Scientist: The surface this nanobody covers is a mostly helical face of the UPF0122 protein DEW35_01085, from an Oscillospiraceae bacterium, where leucines lie among charged side chains.

The target sequence is: MAEKNLLLGSLNDVYGEFLSDKQRRIVSAYYDEDLSLAEIAENENITRQAVLDLIKRASAKLNGLEKKYGYLDKFLSLKALSEKVKSGDKTALRKMLDIIDDI

The starting nanobody is: EVQLQASGGGLVQAGGSLRLSCAASGSTSSILAMAWYRQSPGKERELVAKSIYEIIEYADSVKGRFTISNDAAKNTVDLQMNSLKPEDTAVYYCNAGDNIWAGEEGDDDSVWGQGTQVTVSS

Predicted complex (target, then binder):
């Protein structure tokens, strides 16, 4: 069931303003601070299941925003391509320019 | 267009170590993500470790025991597996793709390597 996806911490950095304050805080606690569901539940004074449900709903919203807008994928692609350009890959340069034009 | 060659599987006693390696060849300029997945009999394929540019992700069950490392210049991704347990027994698959969703459910665009068997005896 639960895979701890470090991308969700990055998605929260990009899109967290579209989550409730509680969702954003709980996602950060789970993915960035590496707190357990039990620790978060205690801190938030709710059940472990309620924490899990909030994480699932926030994760679905963050993933949906990224599927629609693709900004994290574009940022990571640009970073990876720039390293390849530094090593002489001219195909990578064209791909970077295409991504930039699509923003 | 991208081809993946995986190696390093085998039989090992619990507590032992193995190192898996996966090399990509062909049109590798667009590779953003490389990952290891595994599948045990009767279970769905699950993520073990994924490298997306410099972001690294581990399944909770392997965190602290397994280490993924990639070499973008060589387009390789290795999985160092330490403190192996019988429940790590599975066929391990490498995956590579050009976006952050590579290897996830519904993904049609990434490439899978051949599976390599890892068997951990008690």
């Amino acid at each position: 069931m639960a895979e701890k996806n470090l991308l969700l911490g990055s998605l929260n950095d990009v899109y967290g303003e579209f989550l409730s304050d509680k969702q954003r805080r709980i996602v950060s606690a789970y993915y960035d601070e590496d707190l357990s569901l039990a620790e978060i539940a205690e801190n938030e004074n709710i059940t472990r299941q309620a924490v899990l449900d909030l994480i699932k709903r926030a994760s679905a919203k963050l993933n949906g925003l990224e599927k629609k807008y693709g900004y994290l994928d574009k940022f990571l692609s640009l970073k990876a391509l720039s390293e390849k350009v530094k090593s002489g890959d001219k195909t990578a340069l064209r791909k970077m320019l295409d991504i930039i034009d699509d923003i | 267009e991208v081809q993946l060659q995986a190696s390093g599987g085998g039989l090992v006693q619990a507590g032992g170590s193995l190192r898996l390696s996966c090399a990509a060849s062909g049109s590798t300029s667009s590779i953003l993500a490389m990952a290891w997945y595994r599948q045990s009999p009767g279970k769905e394929r699950e993520l073990v470790a994924k490298s997306i540019y410099e972001i690294i992700e581990y399944a909770d069950s392997v965190k602290g025991r397994f280490t993924i490392s990639n070499d973008a210049a060589k387009n390789t991704v290795d999985l160092q597996m330490n403190s192996l347990k019988p429940e790590d027994t599975a066929v391990y698959y490498c995956n590579a793709g050009d976006n952050i969703w590579a290897g996830e459910e519904g993904d049609d665009d990434s490439v899978w390597g051949q599976g390599t068997q890892v068997t951990v005896s008690s």

Numbering runs sequentially along each chain, without an antibody scheme. How do the two fit together?

Colleague: The binder's CDR1 loop hydrogen bonds to target K84, D89 and K95. CDR2 lies over target L6, L7, L76 and their neighbors, while CDR3 reaches target E66, K67 and D73. Every structure and effect here is computed, not measured. Each mutant is compared with the template, meaning the best design so far.

Scientist: What happens with the swaps S30E, Y53H and I100K, one in each CDR?

Colleague: That mutant is a far poorer predicted binder. In the template, binder S30 hydrogen bonds to target K95, Y53 rests against target K79 and A80, and I100 meets target L7, E66 and D73. The mutant cannot be placed reliably, and no single swap can be blamed.

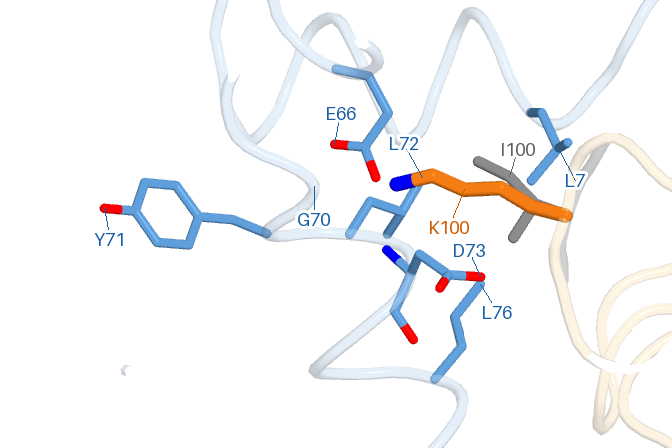
I100K laid onto the earlier pose, with the old side chain gray, the new one orange, and target residues including L7, E66 and D73 blue. Only one of the repeated predictions is pictured each time, with dashes for its possible hydrogen bonds; the text follows the consensus of the predictions, so the two can differ.

Scientist: And E105P, in CDR3?

Colleague: The modelled interface improves, and this becomes the template. Neither side chain keeps a steady hold on the target, though binder framework residue K63 gains contact with target E3. Proline may stiffen the loop, but the contacts give no clear explanation.

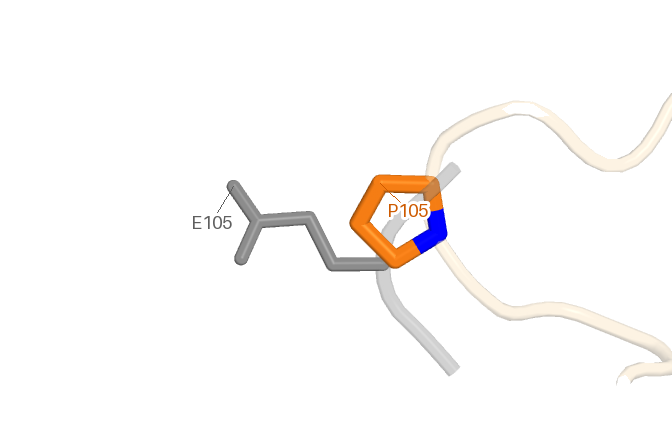
E105P, with no target residue close enough to draw.

Scientist: How does I52V in CDR2 fare?

Colleague: The calculation disfavors it, so I52 stays. Isoleucine grazes target L7 and L76, whereas valine, one carbon smaller, grazes only L7. The pose shifts, costing binder T28 its backbone hydrogen bond to target K84 and binder S29 its contacts with target D89 and T91. Even a light contact may help seat the whole nanobody.

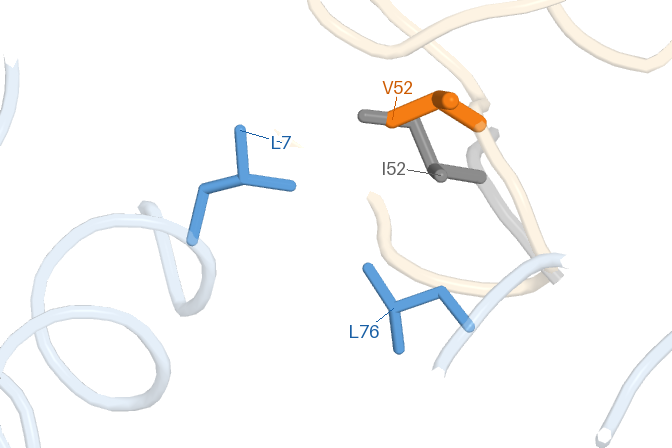
I52V beside target L7 and L76.

Scientist: What about S29V, in CDR1?

Colleague: The modelled interface deteriorates sharply. Binder S29 hydrogen bonds to target D89, lies against T91 and makes a backbone hydrogen bond with K84. With valine, no dependable arrangement emerges. Valine has no hydroxyl to offer the aspartate, and its branched shape may crowd the site.

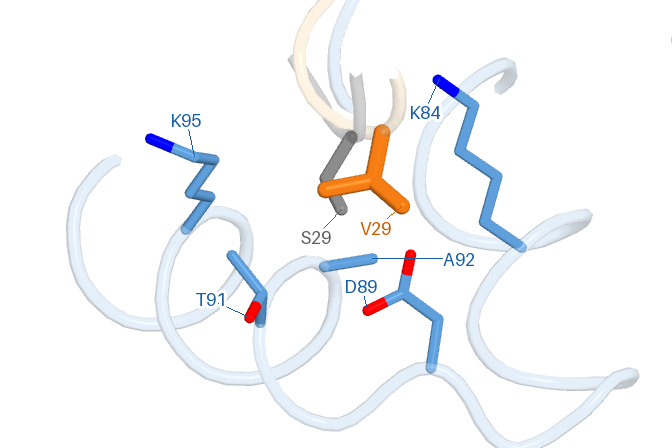
S29V laid onto the earlier pose, near target K84, D89 and T91.

Scientist: And S29N at the same position?

Colleague: It is strongly disfavored by the calculation too, with its placement left uncertain. Asparagine can form hydrogen bonds, so polarity alone seems insufficient. Taken with valine, this suggests that the spot beside target D89 suits serine's small size and short reach.

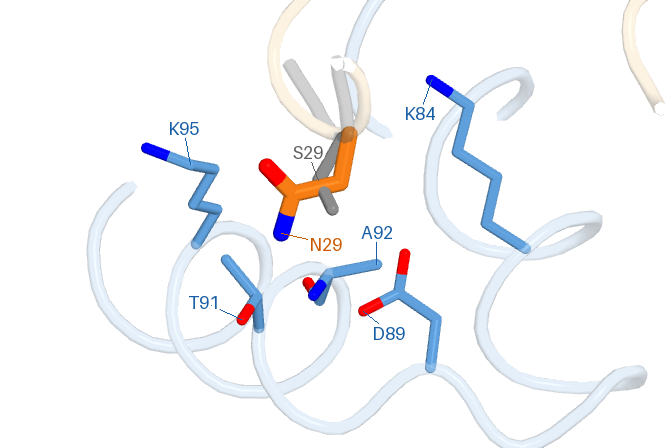
S29N laid onto the earlier pose, near target K84, D89 and A92.

Scientist: What does I100H do in CDR3?

Colleague: It gives a much poorer predicted binder. In this template, binder I100 lies against target E66 and D73, with a backbone hydrogen bond to D73. The mutant has no trustworthy pose, so I can only infer that a flat, polar ring fits badly where a compact hydrocarbon sits.

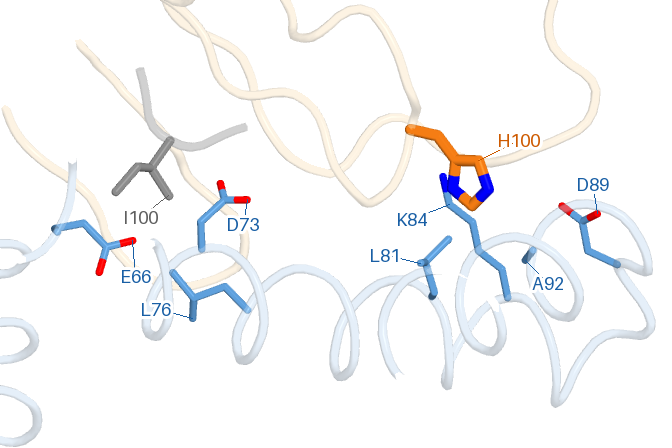
I100H laid onto the earlier pose, with target residues including E66, D73 and L76.

Scientist: How about E57G, in CDR2?

Colleague: This mutant is a better predicted binder and becomes the template, keeping E105P. The glutamate rests against target N5, while glycine only brushes target L6, and binder K63 loses its contact with target E3. Since contact is reduced, the gain may come from backbone freedom or from shedding bulk or charge.

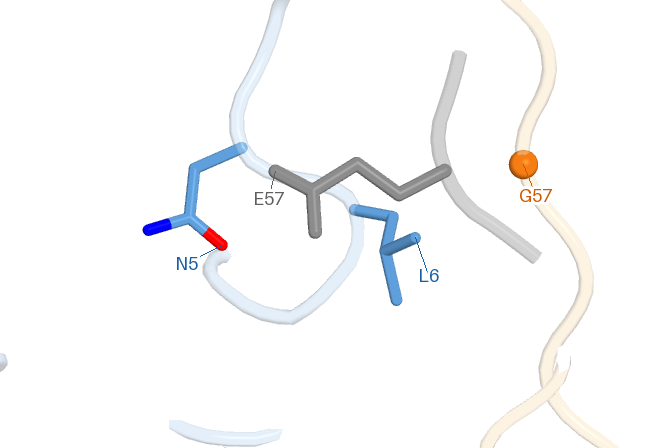
E57G beside target N5 and L6.

Scientist: And I55L, in the same loop?

Colleague: The prediction is about the same, so I55 stays. Isoleucine touches target L6, L7 and L76, but leucine keeps only L6, and binder W101 loses contact with target K67. Preserving a hydrophobic side chain of the same size may be enough here.

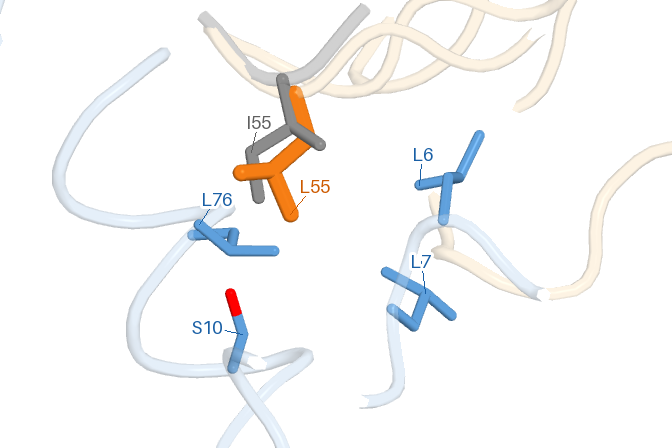
I55L among target L6, L7, S10 and L76.

Scientist: What comes of D108T, in CDR3?

Colleague: The calculation is essentially indifferent, and the template stands. Neither aspartate nor threonine engages the target consistently. Elsewhere, the hydrogen bond from binder S30 to target K95 disappears at no evident cost.

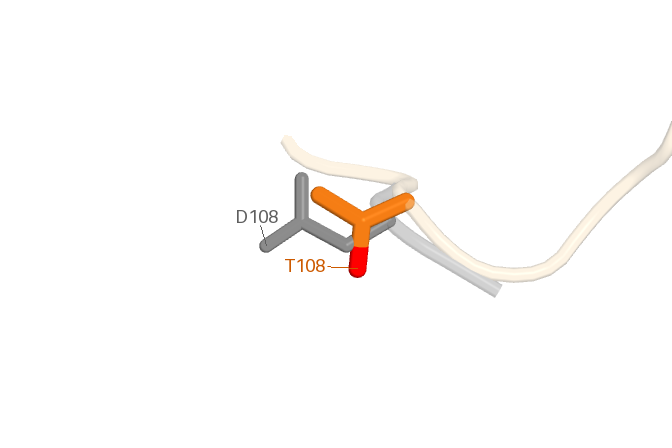
D108T, with no target residue near enough to show.

Scientist: What about S30Y, in CDR1?

Colleague: The modelled interface holds level, and the swap is not kept. Serine touches and hydrogen bonds to target K95, whereas tyrosine lies against target T91 and K95 without that bond. Binder S29 also loses contact with K95. The ring may compensate, or the bond may matter little.

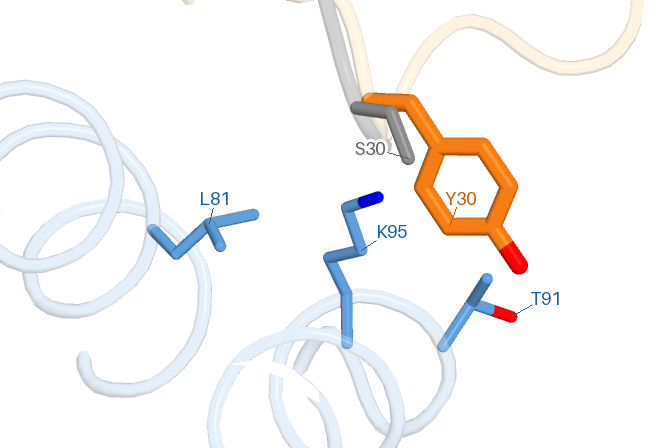
S30Y near target L81, T91 and K95.

Scientist: Back in CDR2, how does G57T fare?

Colleague: It is a far poorer predicted binder. Glycine lightly touches target L6, and with threonine the nanobody finds no convincing position. Size alone cannot explain it, since the larger glutamate is tolerated in earlier templates. Threonine branches right beside the backbone, which may strain or crowd this segment.

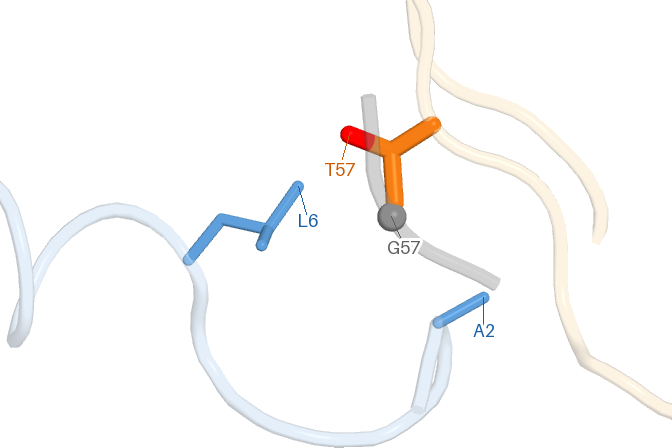
G57T near target A2 and L6.

Scientist: Suppose S30E and L32H in CDR1 come together with I100K in CDR3?

Colleague: The calculation heavily disfavors the combination. In the template, binder S30 bonds to target K95, L32 covers target L76, and I100 meets target L7, E66 and D73. The mutant's contacts are too uncertain to read. Replacing two hydrophobic side chains with polar ones is a plausible cause, but the swaps are not separated.

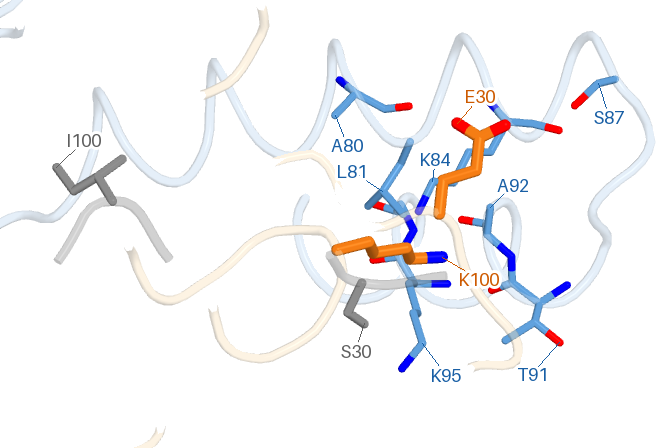
I100K and S30E laid onto the earlier pose, with target residues including K84, T91 and K95.

Scientist: And Y53Q and I55V in CDR2, along with I100N?

Colleague: The modelled interface deteriorates greatly, leaving no reliable pose. Binder Y53 and I55 share target L76 in the template, while I55 and I100 share target L7. All three swaps reduce the hydrocarbon available to cover those leucines, which may explain their joint effect.

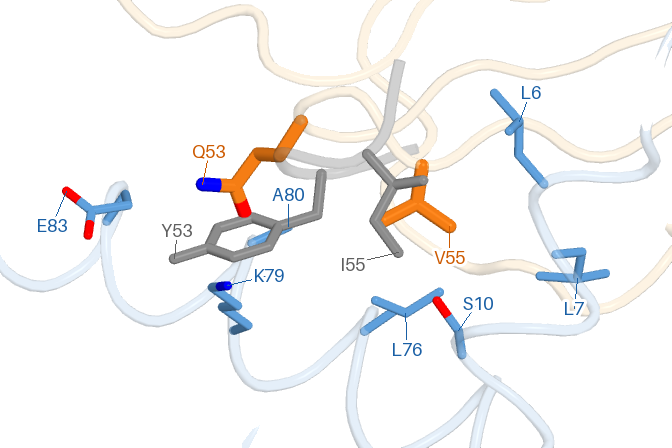
Y53Q and I55V near target L6, L7, L76 and K79.

Scientist: What does I100R do by itself?

Colleague: It makes a much poorer predicted binder, with no clear placement. Arginine might seem a natural partner for target E66 and D73, yet isoleucine fits against both and against target L7. As with histidine, the likely lesson is that nonpolar shape counts for more here than possible pairing with the acids.

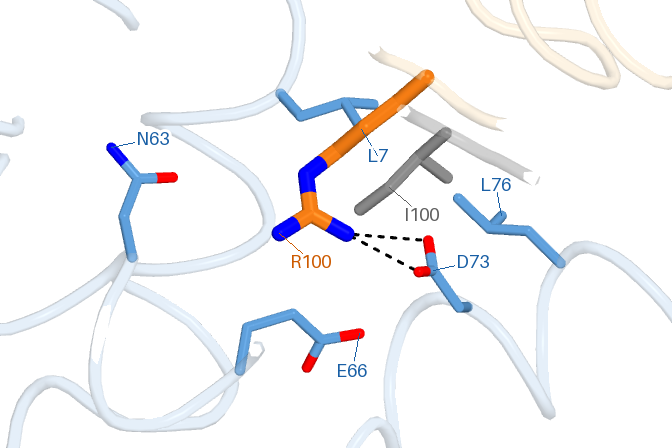
I100R near target L7, E66 and D73.

Scientist: How about S30G in CDR1, with W101Y and D108T in CDR3?

Colleague: The calculation favors this mutant, and all three swaps enter the template. Binder G30 gives up serine's hydrogen bond to target K95 and just skims target L81, K84 and K95. Binder Y101 touches target E66 and K67 more lightly than the larger tryptophan, and position 108 still has no lasting contact. D108T alone is neutral, but that does not tell us which swap helps here, and the contacts do not explain the gain.

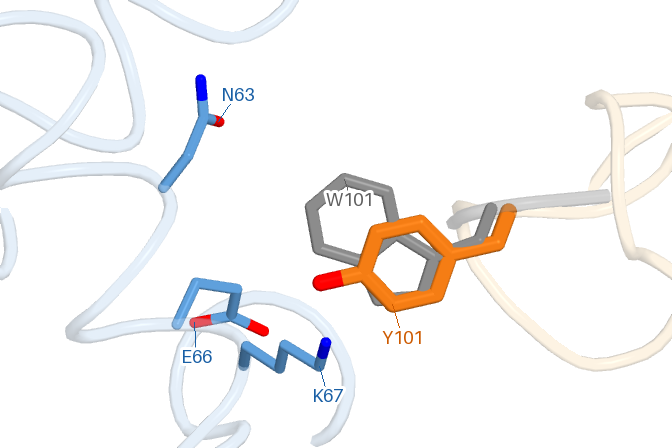
W101Y beside target N63, E66 and K67.

Scientist: From there, what does G30T do?

Colleague: It is about as good a predicted binder, so G30 remains. Threonine sits more fully against target K95, while binder S29 loses its own contact with that lysine. As with tyrosine, one contact may simply be traded for another.

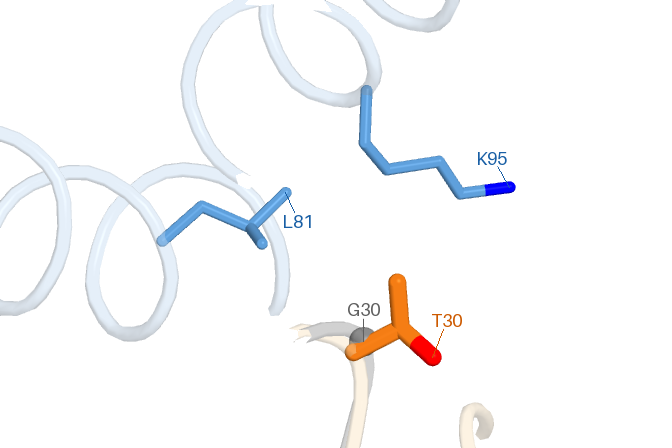
G30T beside target L81 and K95.

Scientist: And Y53F, in CDR2?

Colleague: The calculation has no real preference, and Y53 is retained. Both rings lie against target K79 and A80. Phenylalanine exchanges target L76 for E83, and binder L32 picks up target S77. The tyrosine hydroxyl therefore appears dispensable.

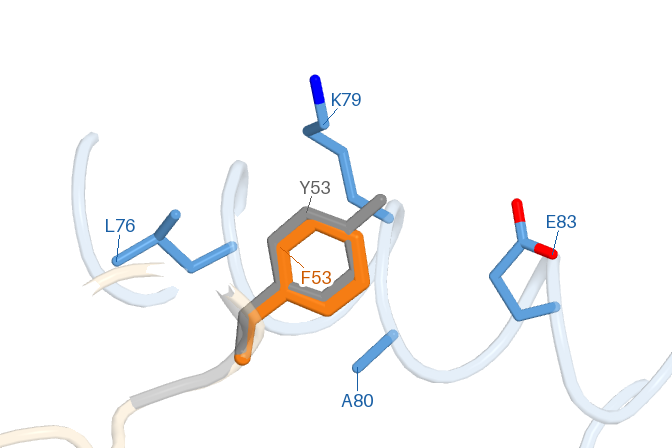
Y53F among target L76, K79, A80 and E83.

Scientist: What happens with G30M and L32N in CDR1, plus P105Y in CDR3?

Colleague: The modelled interface deteriorates severely, and the mutant's position is unresolved. In the template, binder G30 only skims the target, L32 rests on target L76, and P105 has no stable contact. Losing the leucine pairing or the proline's rigidity could matter, but none of the three swaps is isolated.

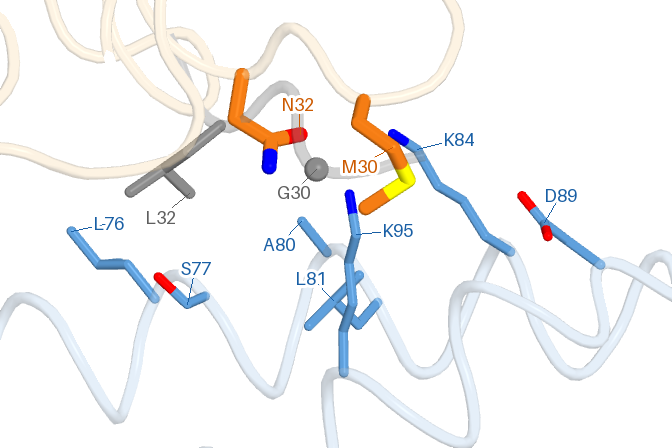
L32N and G30M near target L76, L81, K84 and K95.

Scientist: Which design comes out best overall?

Colleague: The one carrying S30G, E57G, W101Y, E105P and D108T. It is a far better predicted binder than the start, and its interface is modelled with confidence.

Its sequence is: EVQLQASGGGLVQAGGSLRLSCAASGSTSGILAMAWYRQSPGKERELVAKSIYEIIGYADSVKGRFTISNDAAKNTVDLQMNSLKPEDTAVYYCNAGDNIYAGEPGDTDSVWGQGTQVTVSS

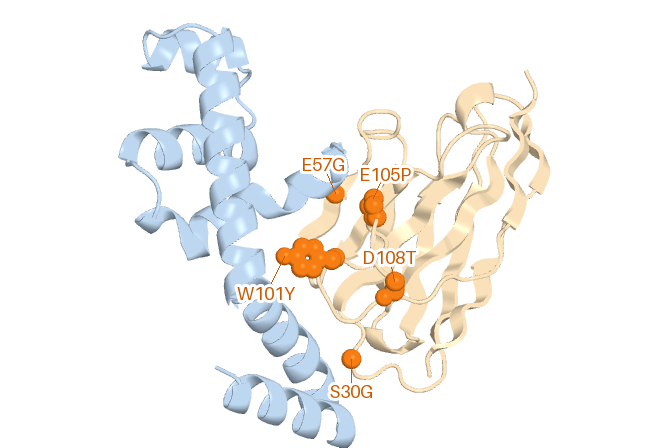
The whole final complex, with the target pale blue, the binder pale orange and side chains that differ from the start as orange spheres.

Scientist: So what does this target want from a binder?

Colleague: The predictions favor hydrophobic cover over target L6, L7 and L76, supplied by binder L32, I52, Y53, I55 and I100. Position 52 prefers isoleucine to valine, 53 accepts tyrosine or phenylalanine, and 55 accepts isoleucine or leucine. They also favor a precise polar anchor in CDR1, where T28 and S29 make backbone hydrogen bonds with target K84 and the small S29 bonds to target D89.

Around that core, the calculation prefers glycine at binder position 57, proline at 105, and G30, Y101 and T108 as a set, although position 30 tolerates quite different sizes. The binder swaps it argues against most clearly are valine or asparagine at 29, threonine at 57, and histidine or arginine at 100, however inviting the target's nearby acids look.